# Fitting a nanobody to a PRC-barrel domain

How should a binder meet a surface where oily and charged side chains lie side by side? Covering nonpolar groups releases water favorably, but covering a charge is costly unless it finds a partner. Our site, on a PRC-barrel domain-containing protein from an Actinomycetes bacterium, poses this problem.

The target, possibly one domain of the protein: MRSRPATELLRLPVRLRGIRLGRPIDLLLDPVEWRALGFVVHCGDEGSRFLVFAAADLLEDAIDVSSVLLLLEDVGFYRDRSRSLRDLLGDELRDLLVGPDGSIEALVVERDGVVQRIDPTGVPVEPEHVSTA

The starting binder, a 118-residue nanobody: QVQLQESGGGLVQAGGSLRLSCAASGSFFILLDFGWYRQAPGKEREFVAAISWNGGTKYADSVKGRFTISRDNAKNTVYLQMNSLKPEDTAVYYCAVIVGGPTDAKYWGQGTQVTVSS

Modelled complex:
């Protein structure tokens, strides 16, 4: 499985055996190691749940779970220990590239009208032109 | 792992100026909040200034108007410009990554000595 833009992941439905359970509204990041902890999933009238990243099966068209029990109720616990991708995104930080193990493999940033990919060492790489913004 | 290295400390006369640098490596600098702290002999380490990932700043009352924190995301560096220095500013100055409030700091640098003579 390839690394994926976090904003792409946030557009996917969360499913159990083809049945939509909710939609991700945020990705929570470890503020110490800068790894994906998991998704905040909006489940309609049932409110928000937390899906641990390792428990998510990331398909091309969905985020699959094997059990509804993987959608955890204590979202506040995880928010208190994390940084919100939704808060971090803005004019400079456009996206993150998330590896299959939850590692943050690159940042997608915009500086002076140029979109750049920055790897973990902070060294800019060639501009990416595949932005949908 | 974030690694921080302070530089720019030294001996300076009261009323003088000094600029400290904190170089960060091994991390995604632009996502991080940083702080400067100081510890004088026999005293507890105290907060000096903070800068958030989006450029917001906060200062201890004792340094407001004299010290300026800034960051250069392209160079992965945080600065502390210290003007109108006083003998009571004498301390070891540390930079750190802030992971919560100003009192929740990690990945401390080694520190750089600032000595202000009268």

Every structure and binding outcome here comes from computation, not measurement. Residues are numbered sequentially along each chain, not by an antibody scheme. Each step mutates the parent sequence, meaning the best design so far.

## CDR3 and the CDR1 salt bridge

Step 1. If the Y107N variant were built, would it be expected to outbind the parent sequence?

Result: Probably not; they are predicted to be even. In CDR3, the tyrosine rests on target V32, while asparagine finds no lasting partner. That contact appears dispensable.

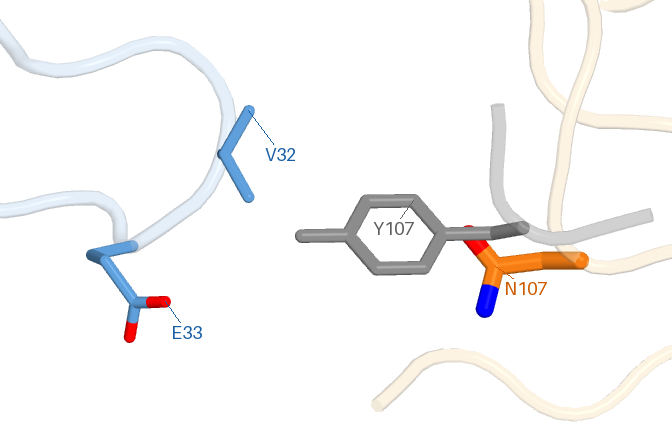
Y107N near target V32 and E33, with the old side chain gray, the new one orange and target residues blue. The close-ups each come from a single predicted structure, whose polar contacts are dashed; the text follows the consensus of the predictions, so the two can differ.

Step 2. Does D33W give better predicted affinity than the parent sequence has?

Result: No, computed affinity is poorer. This CDR1 aspartate forms a salt bridge with target R83, and with tryptophan the binder cannot be placed reliably. Lost charge or added bulk could be responsible.

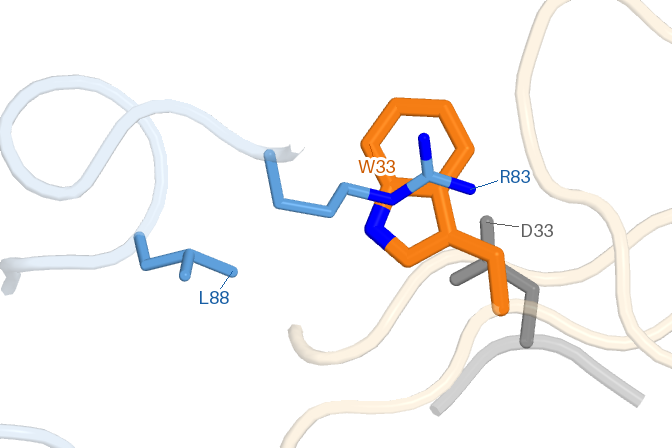
D33W with target R83 and L88.

Step 3. Quickly now: does G100L improve modelled binding?

Result: Yes, predicted binding rises sharply. Glycine makes no stable contact, whereas leucine reaches from CDR3 to target P31. Binder V99 also settles against target V32 as binder Y107 slips away from it. The added side chain plausibly buries nonpolar surface that glycine cannot. G100L joins the parent sequence.

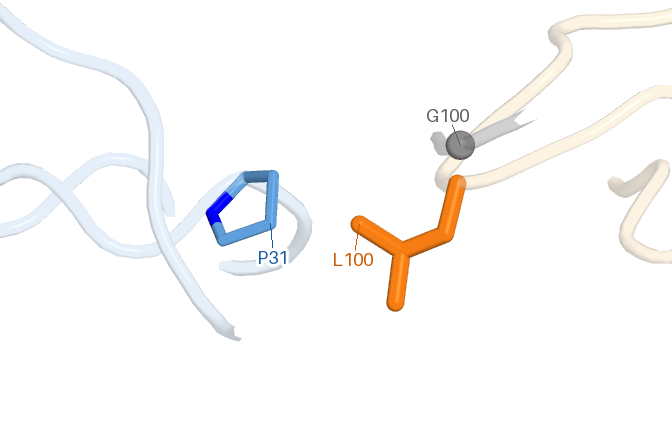
G100L with target P31.

Step 4. Would a Y107L variant be expected to beat the parent sequence?

Result: Probably not; it is predicted to fall short. The tyrosine now only grazes target V32, leucine holds no contact, and binder F28 gains one with target W34. These changes do not explain the decline.

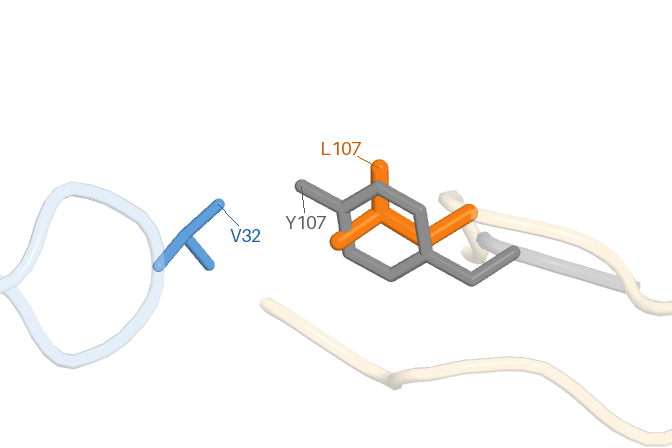
Y107L with target V32.

Step 5. Does V99T raise computed affinity?

Result: No, predicted affinity is lower. Valine in CDR3 covers target P31 and V32; threonine keeps only V32. Binder L31 and L32 also leave target W34 for target P31 and V32, respectively. Threonine is shaped like valine, so its hydroxyl may be what suits this nonpolar patch poorly.

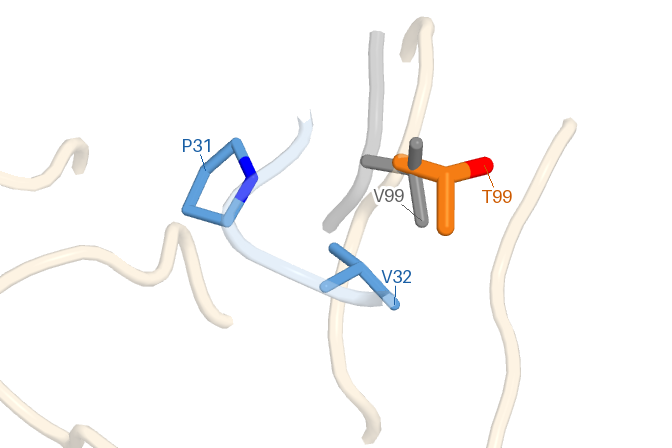
V99T with target P31 and V32.

## Along CDR1

Step 6. Does F28V make the modelled binder hold on better?

Result: No, it is predicted to bind worse. Phenylalanine spreads across target I104, A106, L107, D119 and P120. Valine touches target W34 and makes a backbone hydrogen bond with target P120, but seems too short to replace the ring.

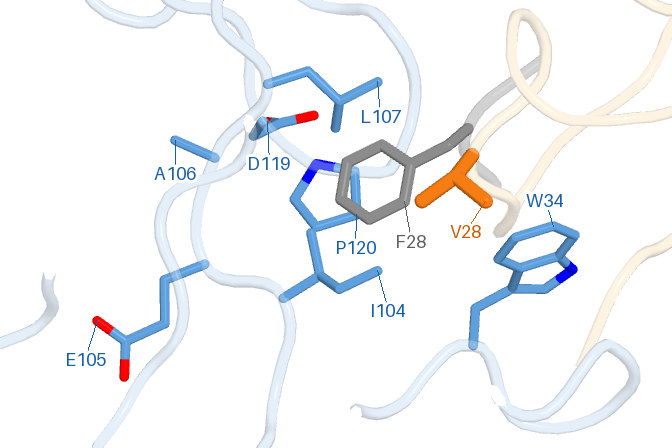
F28V with target W34, I104, L107 and P120.

Step 7. Suppose we built I30V/D33N: should we expect it to outbind the parent sequence?

Result: Probably not; the prediction puts it far behind. In the parent, I30 lies against target L93 and L107, and D33 brushes target R83. The variant has no dependable docking arrangement. It loses both a methyl group and a charge, and we cannot separate their costs.

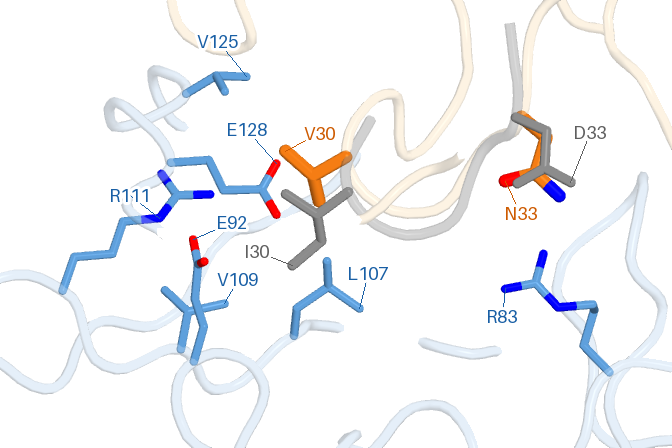
I30V/D33N with target R83, E92, L107 and V109.

Step 8. Does D33S bring better predicted affinity?

Result: No, modelled affinity drops. Serine loses the marginal contact with target R83. Binder I30 shifts from target L93 and L107 to target E92, and binder L31 also loses target L107. An acid at position 33 may help position the loop even without close contact.

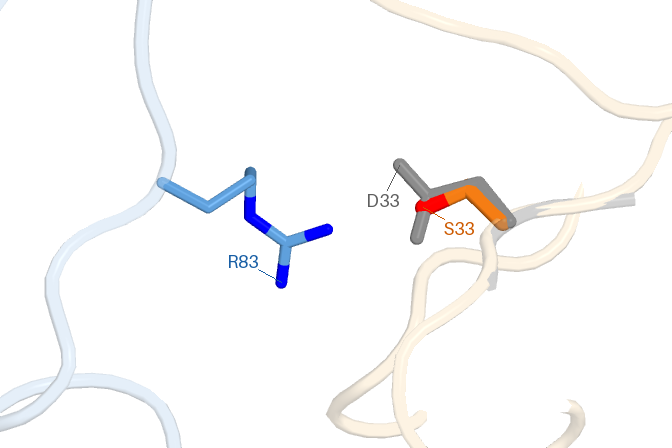
D33S with target R83.

Step 9. A quick one: does F28W improve computed binding?

Result: No, predicted binding stays about the same. Tryptophan keeps the phenylalanine's partners and adds target W34, E105 and I118. A larger ring apparently fits, but touching more residues need not help. The parent sequence keeps F28.

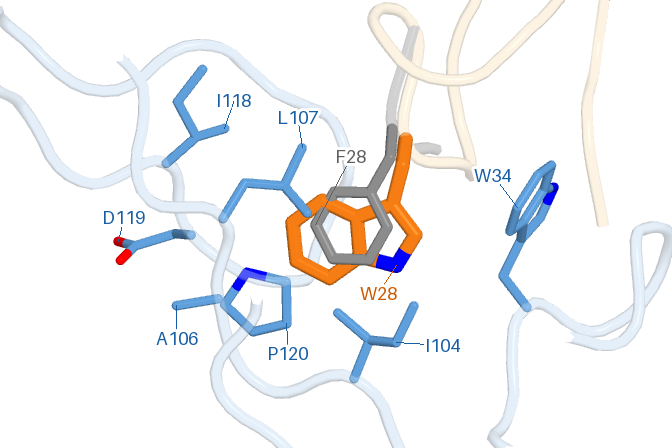
F28W with target W34, I104, L107, I118 and P120.

Step 10. If L32W/D33E were made, would it be expected to beat the parent sequence?

Result: Most likely, yes; it is predicted to bind better. Leucine meets only target W34, while tryptophan spans target P31, V32 and W34. Glutamate keeps the charge and the glancing contact with target R83.

The loop's other contacts shift too. Binder S27 meets target P120, and binder I30 loses target L93. Binder F28 trades target A106 and D119 for target W34 and a backbone hydrogen bond with target P120. Broader nonpolar coverage is a plausible cause, though neither mutation is tested alone. Both are carried forward.

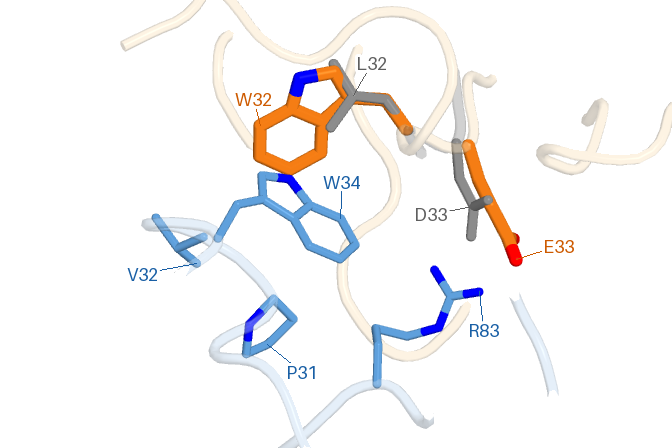
L32W/D33E with target P31, V32, W34 and R83.

## CDR1 and CDR3 across the site

Step 11. Does F29L/I30L/P102V give higher computed affinity than the parent sequence?

Result: Yes, predicted affinity is better. I30 only skims target E92, V109 and I118, whereas L30 sits against target L107. Binder positions 29 and 102 have no persistent contact before or after. Leucine's different branching may fit better, but the other mutations could act through loop shape. All three enter the parent sequence.

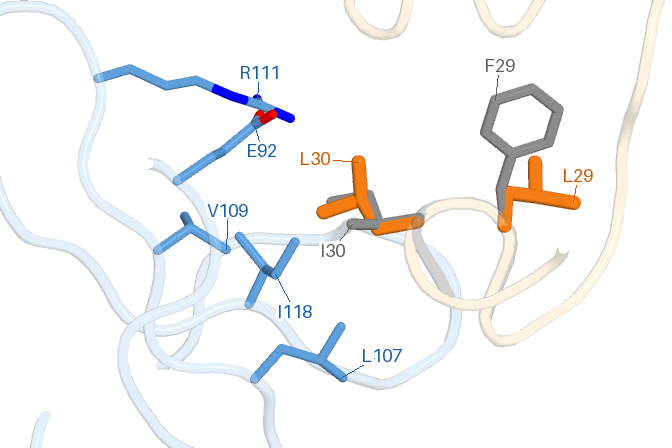
I30L and F29L with target E92, L107, V109 and I118.

Step 12. Does F28D/L30Y strengthen modelled binding?

Result: No, it is predicted to bind far worse. The parent's F28 nestles among target W34, I104, L107 and P120, and its L30 also meets target L107. No trustworthy placement emerges for the variant. A charge in that oily patch, crowding by tyrosine, or both could explain this.

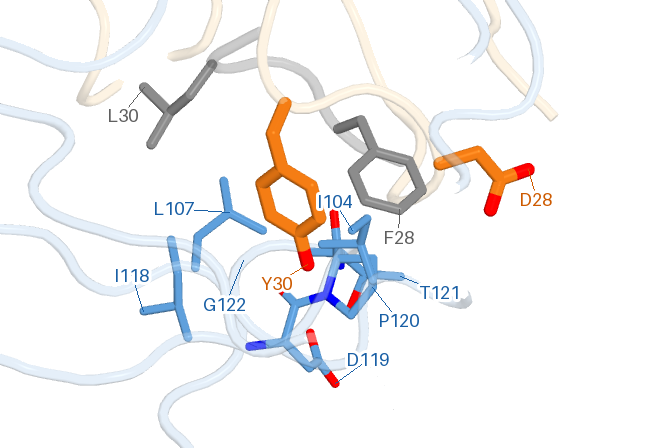
F28D/L30Y laid onto the parent's pose, with target I104, L107, I118 and P120.

Step 13. Would F28Y/K106F, once built, be expected to outdo the parent sequence?

Result: Probably not; its computed binding falls short. Tyrosine retains the phenylalanine's contacts and adds a hydrogen bond to the backbone of target I104. At binder position 106, either side chain leans on target V32. The contacts leave the loss unexplained, and either mutation could be responsible.

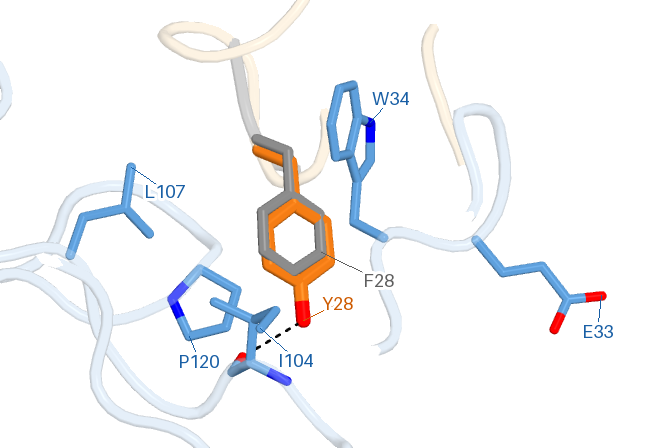
F28Y with target W34, I104, L107 and P120.

Step 14. Does F28I give the binder better predicted affinity?

Result: No, computed affinity is far poorer. Isoleucine keeps target W34 and P120, including the backbone hydrogen bond, but loses target I104 and L107. Binder S27 also leaves target P120. As with valine, being nonpolar seems insufficient without the reach of a ring.

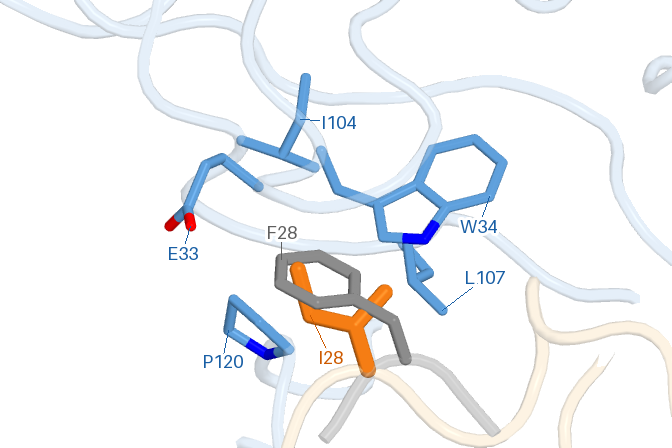
F28I with target W34, I104, L107 and P120.

Step 15. Briefly: does L31N/L100D help modelled binding?

Result: No, predicted binding falls steeply. In the parent, L31 contacts target W34 and L107, while L100 lies along target P31, R81, S82 and R83. The variant's position on the target is uncertain. Aspartate might seem a natural partner for those arginines, but the pair of mutations probably sacrifices too much nonpolar packing.

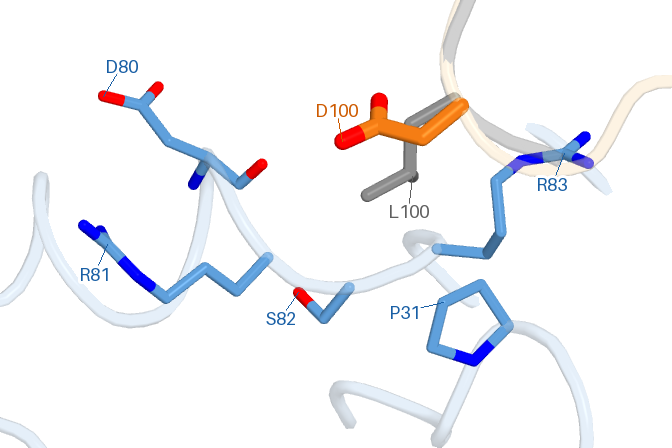
L100D laid onto the parent's pose, with target P31, D80, R81 and R83.

Step 16. Assuming L30A/L31N/K106L were built, should we expect it to beat the parent sequence?

Result: Probably not; it is predicted to fall far short. The parent's L30 and L31 cover target L107, with L31 also on target W34 and K106 on target V32. The variant yields no convincing bound structure. L31N again accompanies a large loss, which is suggestive, but it never appears alone.

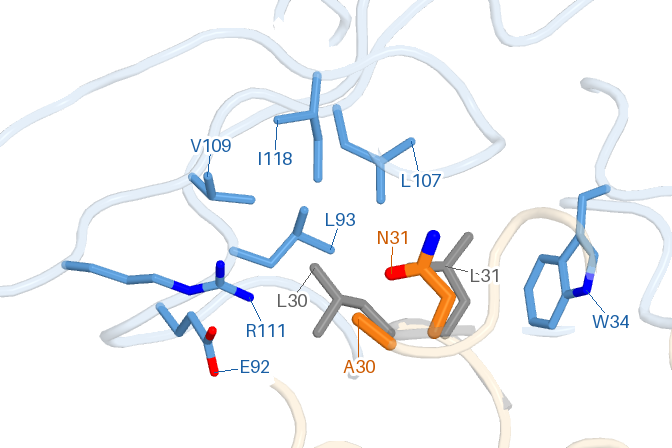
L30A and L31N laid onto the parent's pose, with target W34, L93 and L107.

Step 17. Does L100R improve computed affinity?

Result: No, predicted affinity is much poorer. Arginine exchanges leucine's packing against target P31, R81, S82 and R83 for a hydrogen bond to the backbone of target D80. That seems a poor trade, and it may also bring like charges together.

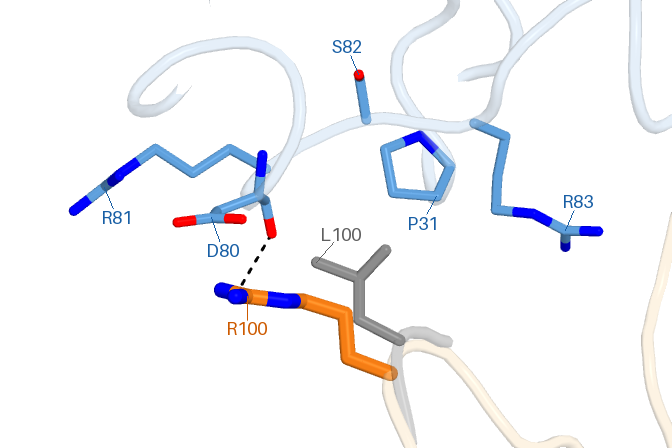
L100R with target P31, D80, R81, S82 and R83.

Step 18. Does F28T/V99I make modelled binding tighter?

Result: No, it is predicted to bind far worse. The parent's F28 bridges target W34, I104, L107 and P120, and its V99 covers target P31 and V32. The variant cannot be positioned with confidence. Losing the ring fits the earlier pattern, though the larger side chain at 99 may contribute.

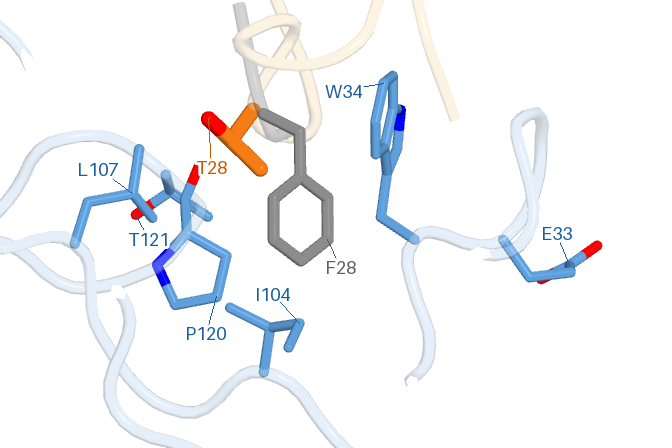
F28T laid onto the parent's pose, with target W34, I104, L107 and P120.

## The whole interface

The best design comes from step 11, carries F29L/I30L/L32W/D33E/G100L/P102V, and is predicted to bind far better than the start.

Its sequence: QVQLQESGGGLVQAGGSLRLSCAASGSFLLLWEFGWYRQAPGKEREFVAAISWNGGTKYADSVKGRFTISRDNAKNTVYLQMNSLKPEDTAVYYCAVIVLGVTDAKYWGQGTQVTVSS

Its interface is modelled with confidence. Beyond CDR1 and CDR3, W53 in CDR2 rests on target R83, D87 and L88 and hydrogen-bonds to the D87 backbone. Framework N73 hydrogen-bonds to target E92. Neither binder position is varied here.

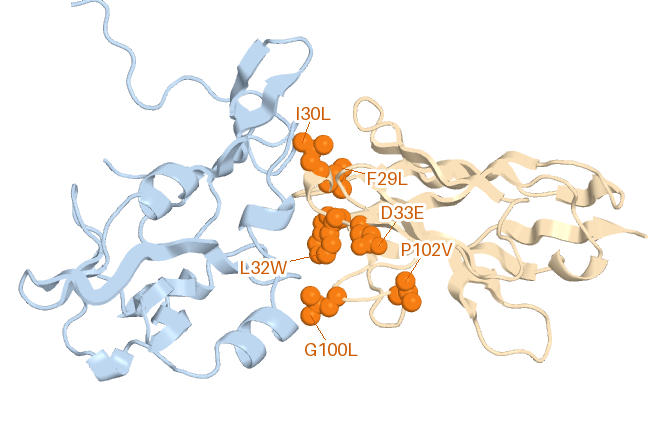
The final complex, with the target pale blue, the binder pale orange and side chains that differ from the start as orange spheres.

So what does this target want? The predictions favor nonpolar coverage from CDR1 and CDR3. Binder position 28 does best with phenylalanine or tryptophan across target I104, L107 and P120. Valine at 99 and leucine at 100 suit the surface around target P31, with that leucine giving the clearest single gain. Leucines at 30 and 31 and tryptophan at 32 are also favored, though only on the evidence of combined mutations. Position 33 appears to prefer an acid near target R83.

The predictions argue against small or beta-branched side chains at 28, threonine at 99, charge at 100 and removing the acid at 33, and more tentatively against asparagine at 31. They also disfavor giving up well-fitted packing for a new hydrogen bond.